The target was bacterial ribosome-binding factor A, a protein that helps the small ribosomal subunit mature, and the binder was a nanobody.

Target sequence: MDNKNRPFKRKDRVSELIWHELGTLILREVEFENAIVTITKVELSDKLDFVKIFVSILPESQEEEALRVLNTRRPYLQSMLLRKINIRPMPTLDFRIDRGTLNAAGVERALLEK

Starting nanobody: EVQLVESGGGLVQPGGSLRLSCVGSGRTLNGFQPGWYRQAPGQEPEFLARINRNGKIKYADSVKGRFTISRDLAKSTVYLQMDYLKPEDTAVYYCNAQRSSSAPVAWGQGTQVTVSS

The two are predicted to dock like this:
Amino acid sequence: MDNKNRPFKRKDRVSELIWHELGTLILREVEFENAIVTITKVELSDKLDFVKIFVSILPESQEEEALRVLNTRRPYLQSMLLRKINIRPMPTLDFRIDRGTLNAAGVERALLEK
Amino acid sequence: EVQLVESGGGLVQPGGSLRLSCVGSGRTLNGFQPGWYRQAPGQEPEFLARINRNGKIKYADSVKGRFTISRDLAKSTVYLQMDYLKPEDTAVYYCNAQRSSSAPVAWGQGTQVTVSS
Repeated sequence: MDNKNRPFKRKDRVSELIWHELGTLILREVEFENAIVTITKVELSDKLDFVKIFVSILPESQEEEALRVLNTRRPYLQSMLLRKINIRPMPTLDFRIDRGTLNAAGVERALLEK
Repeated sequence: EVQLVESGGGLVQPGGSLRLSCVGSGRTLNGFQPGWYRQAPGQEPEFLARINRNGKIKYADSVKGRFTISRDLAKSTVYLQMDYLKPEDTAVYYCNAQRSSSAPVAWGQGTQVTVSS
């Protein structure tokens, strides 16, 4: 059984590429109405067919709308990401809210404590 | 990494004006998406304004027509001109800047604005 050594190295490289390039694409190509969106975690599946993109959204009341916008733009983001990374097949993007992590900027926590 | 410092807050009468400044240091704000938020006690942060990466400006409906965001990249500074201030504008005002959705958002420390007679 050799499943961890070989796919592990490629999986890590692909995850890092997706994380970096998607972060640039989202800020450049997606307009959120009243929210700030930050990628907090990227989890690529073992078969490289799906990638979970965890996002933190400020303020919390904008989470549903921001996620809707991301899902609406998913085919476009997927296409642009393929052009930049050129990984075949390109993992399907799966956007998820990251509520287990403190807000990425920490602003909401700091503001509430005042 | 960029560090942000707000200034220009204070006490003002209803109907008055204030101009907030947000100075970036450590690196230029070129390539960043700057914005302004505010928070009143017991409330979540409220978006006010930002300059998108393509140069388009977005305002929250609650301040459109009264507030104006601008920037001076040579001075690494972002401004918020606030006119026709109302008591409900009382809050701590924060600037921010984001270069990438994969990077931490830079935030200033906040500056208090109080609108009261």

Numbering is sequential along each chain, with no antibody scheme. The site spanned a helical stretch of the target (W19 to R28), a loop (E31 to N34) and a strand (I36 to I39), reaching out to L58, V107 and L111. All structures and binding changes here were computed, not measured. Each candidate made replacements in the nanobody and was compared with the parent sequence, meaning the best design up to then.

## Candidate 1: K58R

K58, in CDR2, lay against the target's E33 and formed a salt bridge with it. The K58R variant's predicted binding was judged better, and it became the parent sequence. Arginine still rested on E33 but showed no salt bridge to it, so the contacts left the gain unexplained.

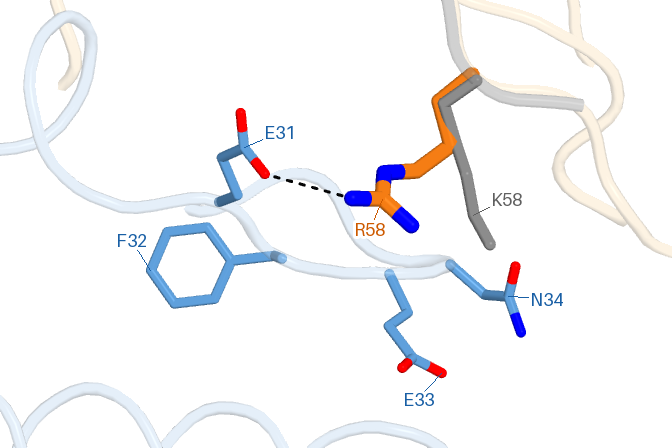
K58R beside the target's E31 to N34, with the old side chain gray, the new one orange and target residues blue. Throughout, dashed lines are the polar contacts of just the one model drawn; only those that persist from model to model count as bonds in the text.

## Candidate 2: R53W, R99I

R53, in CDR2, touched the target's L27 and sat near its R28, while R99, in CDR3, only grazed L27. Per the model, binding moved upward, and both replacements were kept. W53 lay against R28 and hydrogen-bonded to its backbone; I99 stayed peripheral. Relief of repulsion between arginines plausibly helped, although neither replacement was tested alone.

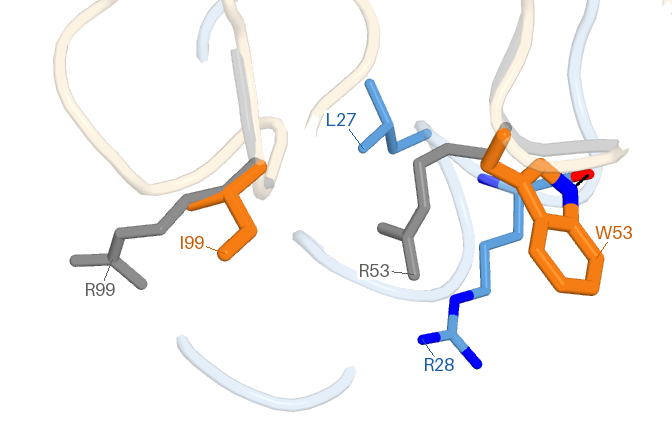
R53W and R99I with the target's L27 and R28.

## Candidate 3: S100V, S102L, V105M

In CDR3, S100 brushed the target's G23, T24 and L27, S102 hydrogen-bonded to the W19 and G23 backbone, and V105 rested on I36. With these replacements, predicted binding was greatly weakened. No reliable pose emerged. Three larger side chains may have crowded the loop.

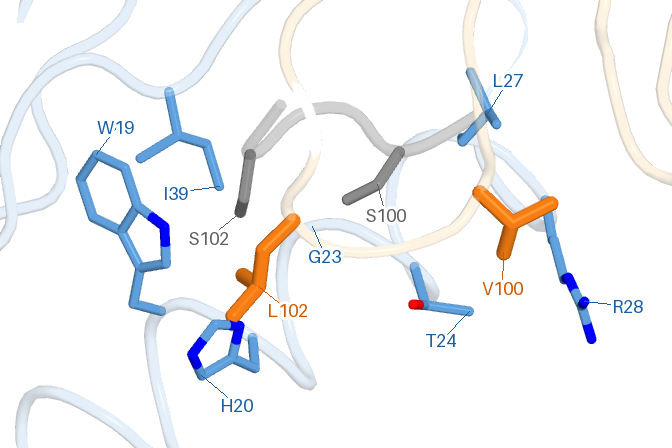
S102L and S100V, overlaid on the parent's pose, near the target's W19, G23 and L27.

## Candidate 4: Q98D, S100G

Q98, in CDR3, touched the target's L27 and hydrogen-bonded to the V37 backbone; S100 made only glancing contact. The predicted advantage went to the parent sequence by a wide margin. The variant could not be placed confidently. Aspartate is shorter and lacks glutamine's amide donor, and glycine may have loosened the loop.

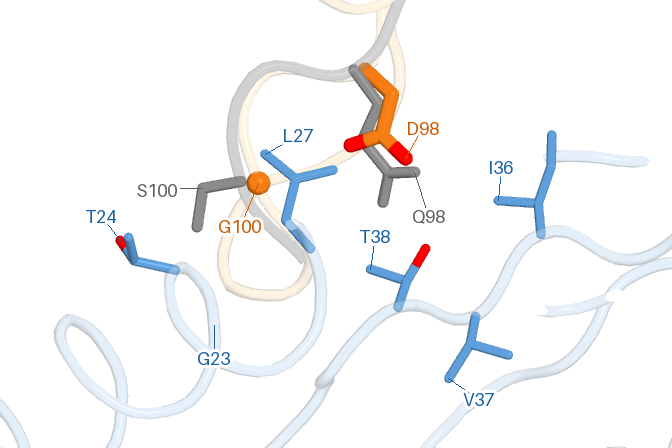
Q98D and S100G near the target's G23, L27 and V37.

## Candidate 5: S102A, A103Y

S102 leaned on the target's W19 and bonded to the helix backbone, while A103 skimmed T38. The variant was predicted to perform on par with the parent sequence, which stayed. A102 kept its packing and main-chain bond to W19, and Y103 reached H20 without evident benefit.

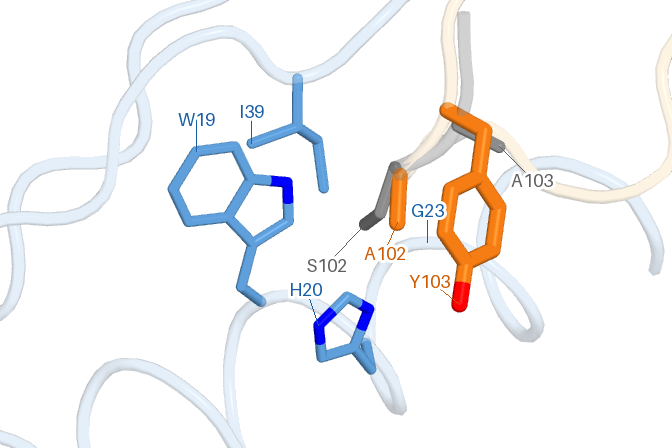
S102A and A103Y near the target's W19, H20 and G23.

## Candidate 6: S102A

This replacement alone removed the hydroxyl that bonded to the target's W19 and G23 backbone. Predicted affinity was retained, and the parent sequence stood. Alanine still touched W19 and bonded to it through the main chain, so the hydroxyl appeared dispensable.

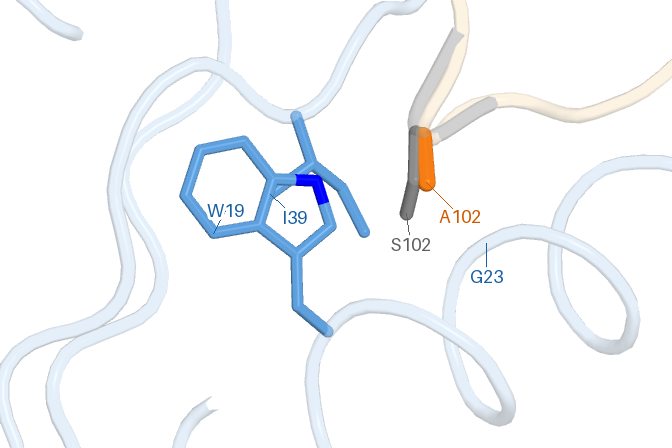
S102A with the target's W19, G23 and I39.

## Candidate 7: W53Y, S100D, S102K

W53 lay on the target's R28, while S100 and S102 faced the helix around G23. Modelled binding was judged far worse. Y53 kept contact with R28 and D100 remained marginal, but K102 spread over W19, H20 and G23 without serine's hydrogen bonds. That loss, or placing charges against the helix, may have been costly.

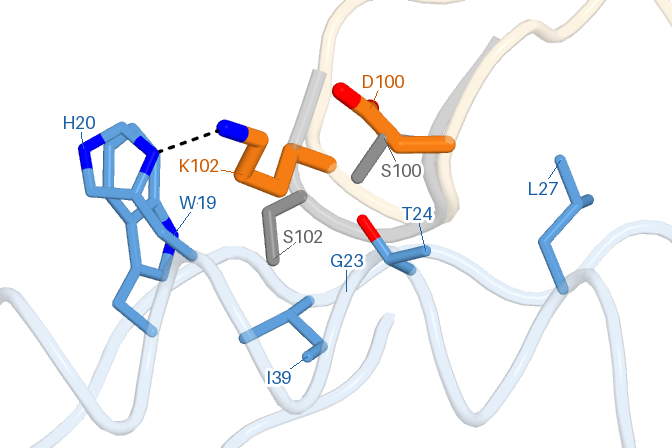
S102K and S100D near the target's W19, H20, G23 and T24.

## Candidate 8: I99A, S102I

I99 scarcely reached the target's L27, and S102 sat against W19. In the model, binding fell sharply. A99 was equally peripheral, while I102 touched W19 and H20 but lost even the main-chain bond that alanine had preserved. A branched side chain perhaps pushed the loop off the helix, though I99A may have contributed.

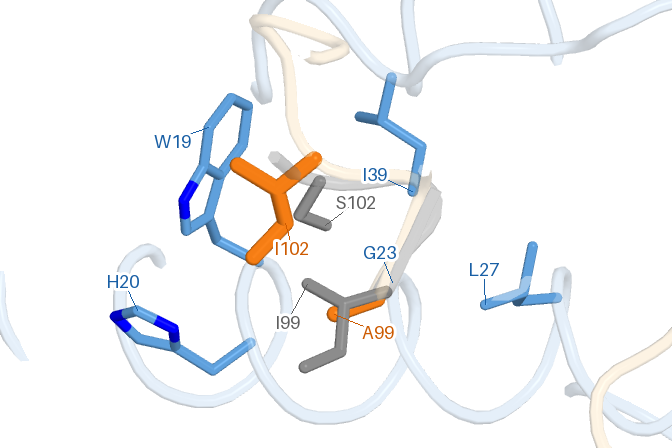
S102I and I99A near the target's W19, H20 and L27.

## Candidate 9: S101V

S101, in CDR3, formed main-chain hydrogen bonds with the target's G23 and I39, touched G23 and I26, and bonded through its hydroxyl to the V37 backbone. Valine left predicted binding essentially unchanged and was not adopted. It kept the main-chain bonds and added packing on L27, V37, T38 and I39, which may merely have offset the lost hydroxyl bond.

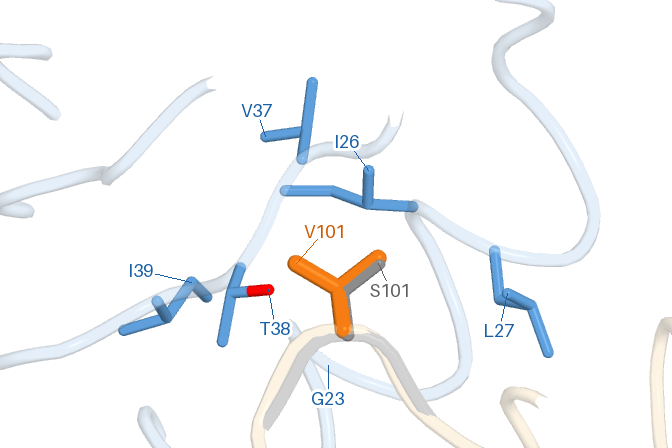
S101V among the target's G23, I26, L27 and V37 to I39.

## Candidate 10: W53D, I99M

W53 covered the target's R28 and bonded to its backbone; I99 lay at the edge of L27. The computed comparison favored the parent sequence. D53 formed a salt bridge with R28 but lost the backbone bond, and M99 stayed marginal. An exposed ion pair was probably a poor trade for the broad indole ring.

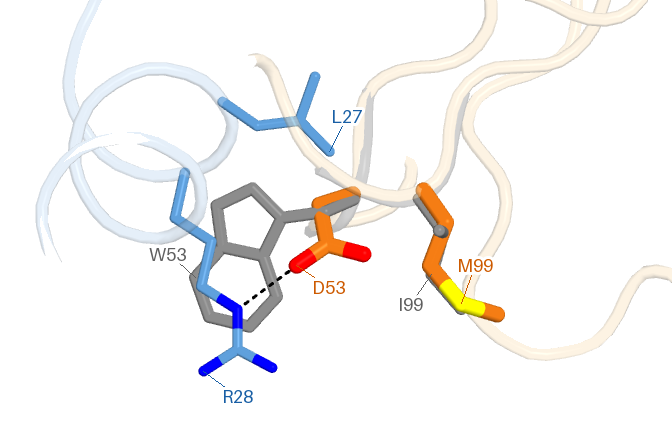
W53D and I99M with the target's L27 and R28.

## Candidate 11: R58K, S100R, S101G

In this model of the parent, R58 touched the target's E33 and formed a salt bridge with E31. S100 skirted the helix, and S101 linked G23 to I39. The variant was predicted to perform much worse, and it had no trustworthy pose. It undid the earlier gain at 58, and a bulky arginine beside a flexible glycine may also have unsettled CDR3.

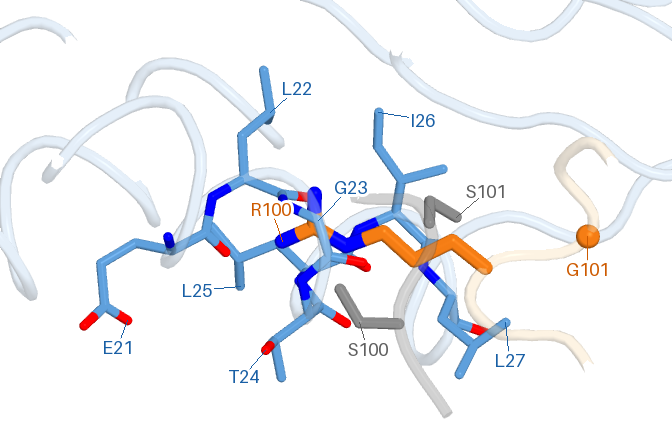
S101G and S100R, overlaid on the parent's pose, along the target's E21 to L27.

## Candidate 12: S101A, S102A, V105P

The two serines bonded to the target's backbone at W19, G23, V37 and I39, and V105 touched I36. Predicted affinity improved, making this the parent sequence. Both alanines kept the main-chain bonds, P105 stayed on I36, and the neighboring P104 gained contact with T38. Proline may have stiffened the loop favorably. S102A alone had been neutral, but the credit could not be divided further.

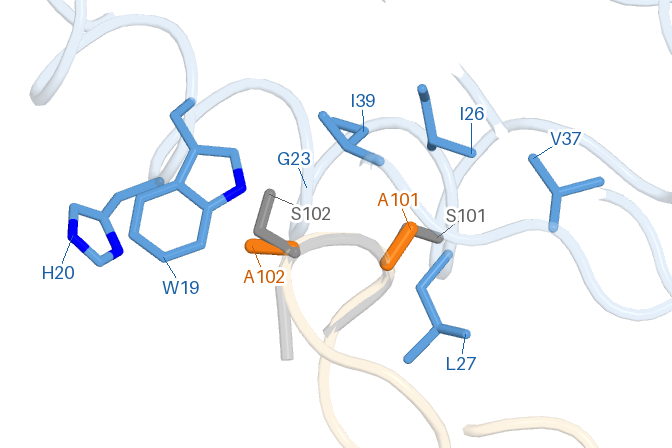
S101A and S102A near the target's W19, G23, I26 and I39.

## Candidate 13: N96K, A101V, P104R

In CDR3, N96 grazed the target's I36, A101 sat on G23 and I26, and P104 rested on T38. Computed binding was judged far worse. K96 found no stable contact, V101 kept its main-chain bonds, and R104 reached the target's A104 and V107. The nanobody's Q98 lost its bond to V37, and P105 left I36. Since valine at 101 had been tolerated earlier, the new charges or the lost proline were likelier causes.

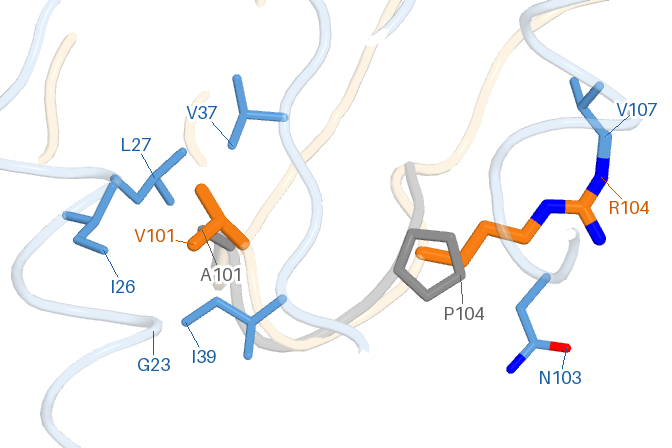
A101V and P104R near the target's G23, I26, I39 and V107.

## Candidate 14: R50W, R58N, A102F

R50, in CDR2, hydrogen-bonded to the target's F32 backbone, R58 bonded to E33 and N34, and A102 touched W19. Modelled binding dropped steeply, and no dependable pose was found. Removing both arginines from the acidic loop and adding a ring against the helix could each have hurt.

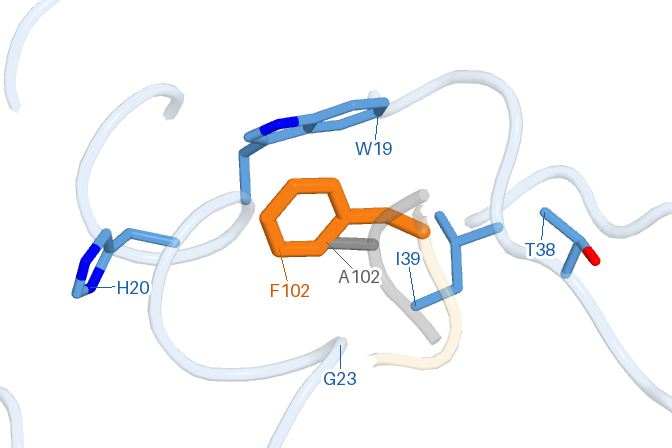
A102F near the target's W19, H20 and G23.

## Candidate 15: R58P, A102M

R58 held the target's E33 and N34, while A102 lay on W19. These replacements weakened predicted binding. P58 made no lasting contact, and M102 kept the main-chain bond to W19 but shifted its packing to H20. Losing the arginine's hydrogen bonds was a plausible cause, though not an isolated one.

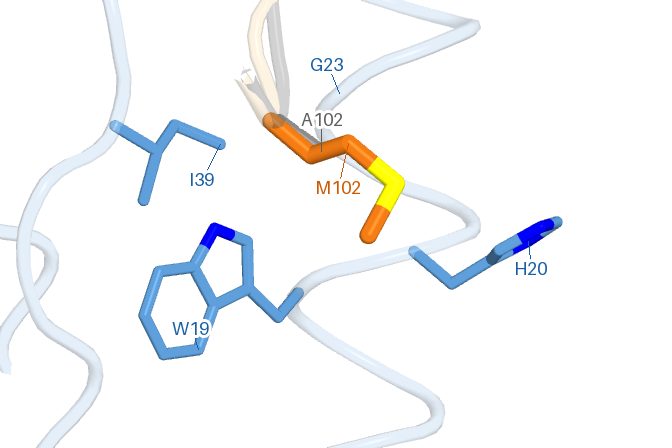
A102M near the target's W19, H20 and G23.

## Candidate 16: R50L, Q98F, A102Y

R50, Q98 and A102 hydrogen-bonded to the target's F32, V37 and W19, respectively. The prediction strongly favored the parent sequence. L50 lost steady contact, F98 lay on the target's L27 and I36, and Y102 covered W19, H20 and G23. All three hydrogen bonds vanished, and the extra packing apparently could not compensate.

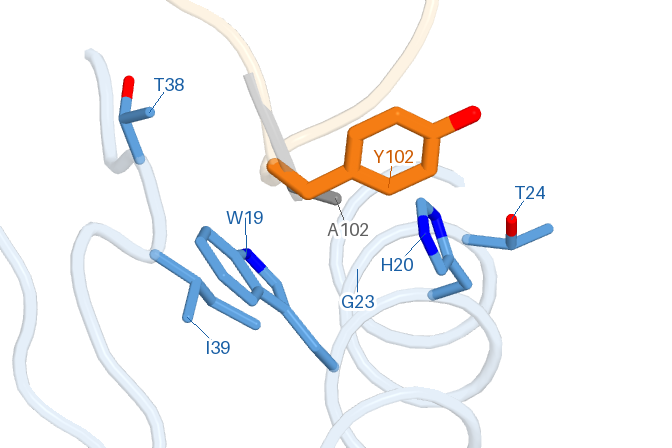
A102Y near the target's W19, H20, G23 and T24.

## What the predictions favored

Candidate 12 was the best overall, carrying R53W, K58R, R99I, S101A, S102A and V105P. Its predicted binding was far better than that of the starting nanobody, with a confidently modelled interface.

Final sequence: EVQLVESGGGLVQPGGSLRLSCVGSGRTLNGFQPGWYRQAPGQEPEFLARINWNGKIRYADSVKGRFTISRDLAKSTVYLQMDYLKPEDTAVYYCNAQISAAAPPAWGQGTQVTVSS

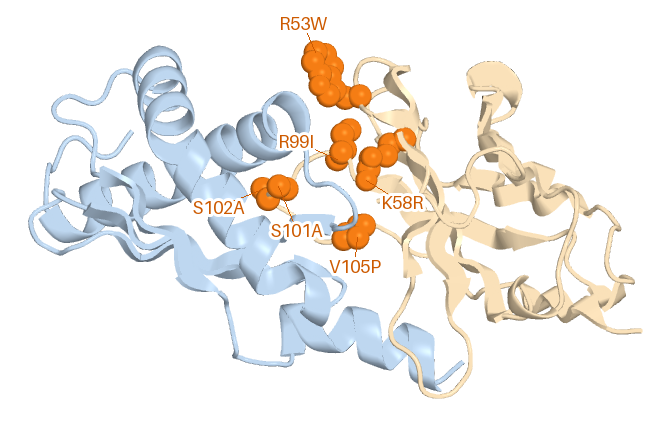
The final complex, with the target pale blue, the nanobody pale orange and the replaced side chains as orange spheres.

The predictions favored a compact CDR3 whose main chain bonded to the target's W19, G23 and I39. Position 101 accepted serine, alanine or valine, and 102 accepted serine or alanine. Q98 supplied a bond to the target's V37, while prolines at 104 and 105 rested on its T38 and I36.

In CDR2, the favored set was tryptophan at 53 against the target's R28, with arginines at 50 and 58 bonding to its F32 to N34 loop. The framework's Y37, P45, Y94 and W107, never varied, covered the target's hydrophobic I36, L58, V107 and L111.

The changes to avoid appeared to be bulk at 102, replacing S100, and removing the hydrogen-bonding side chains at 50, 58 or 98. Every such candidate had poorer predicted binding, although each carried several replacements, so these warnings remain inferences.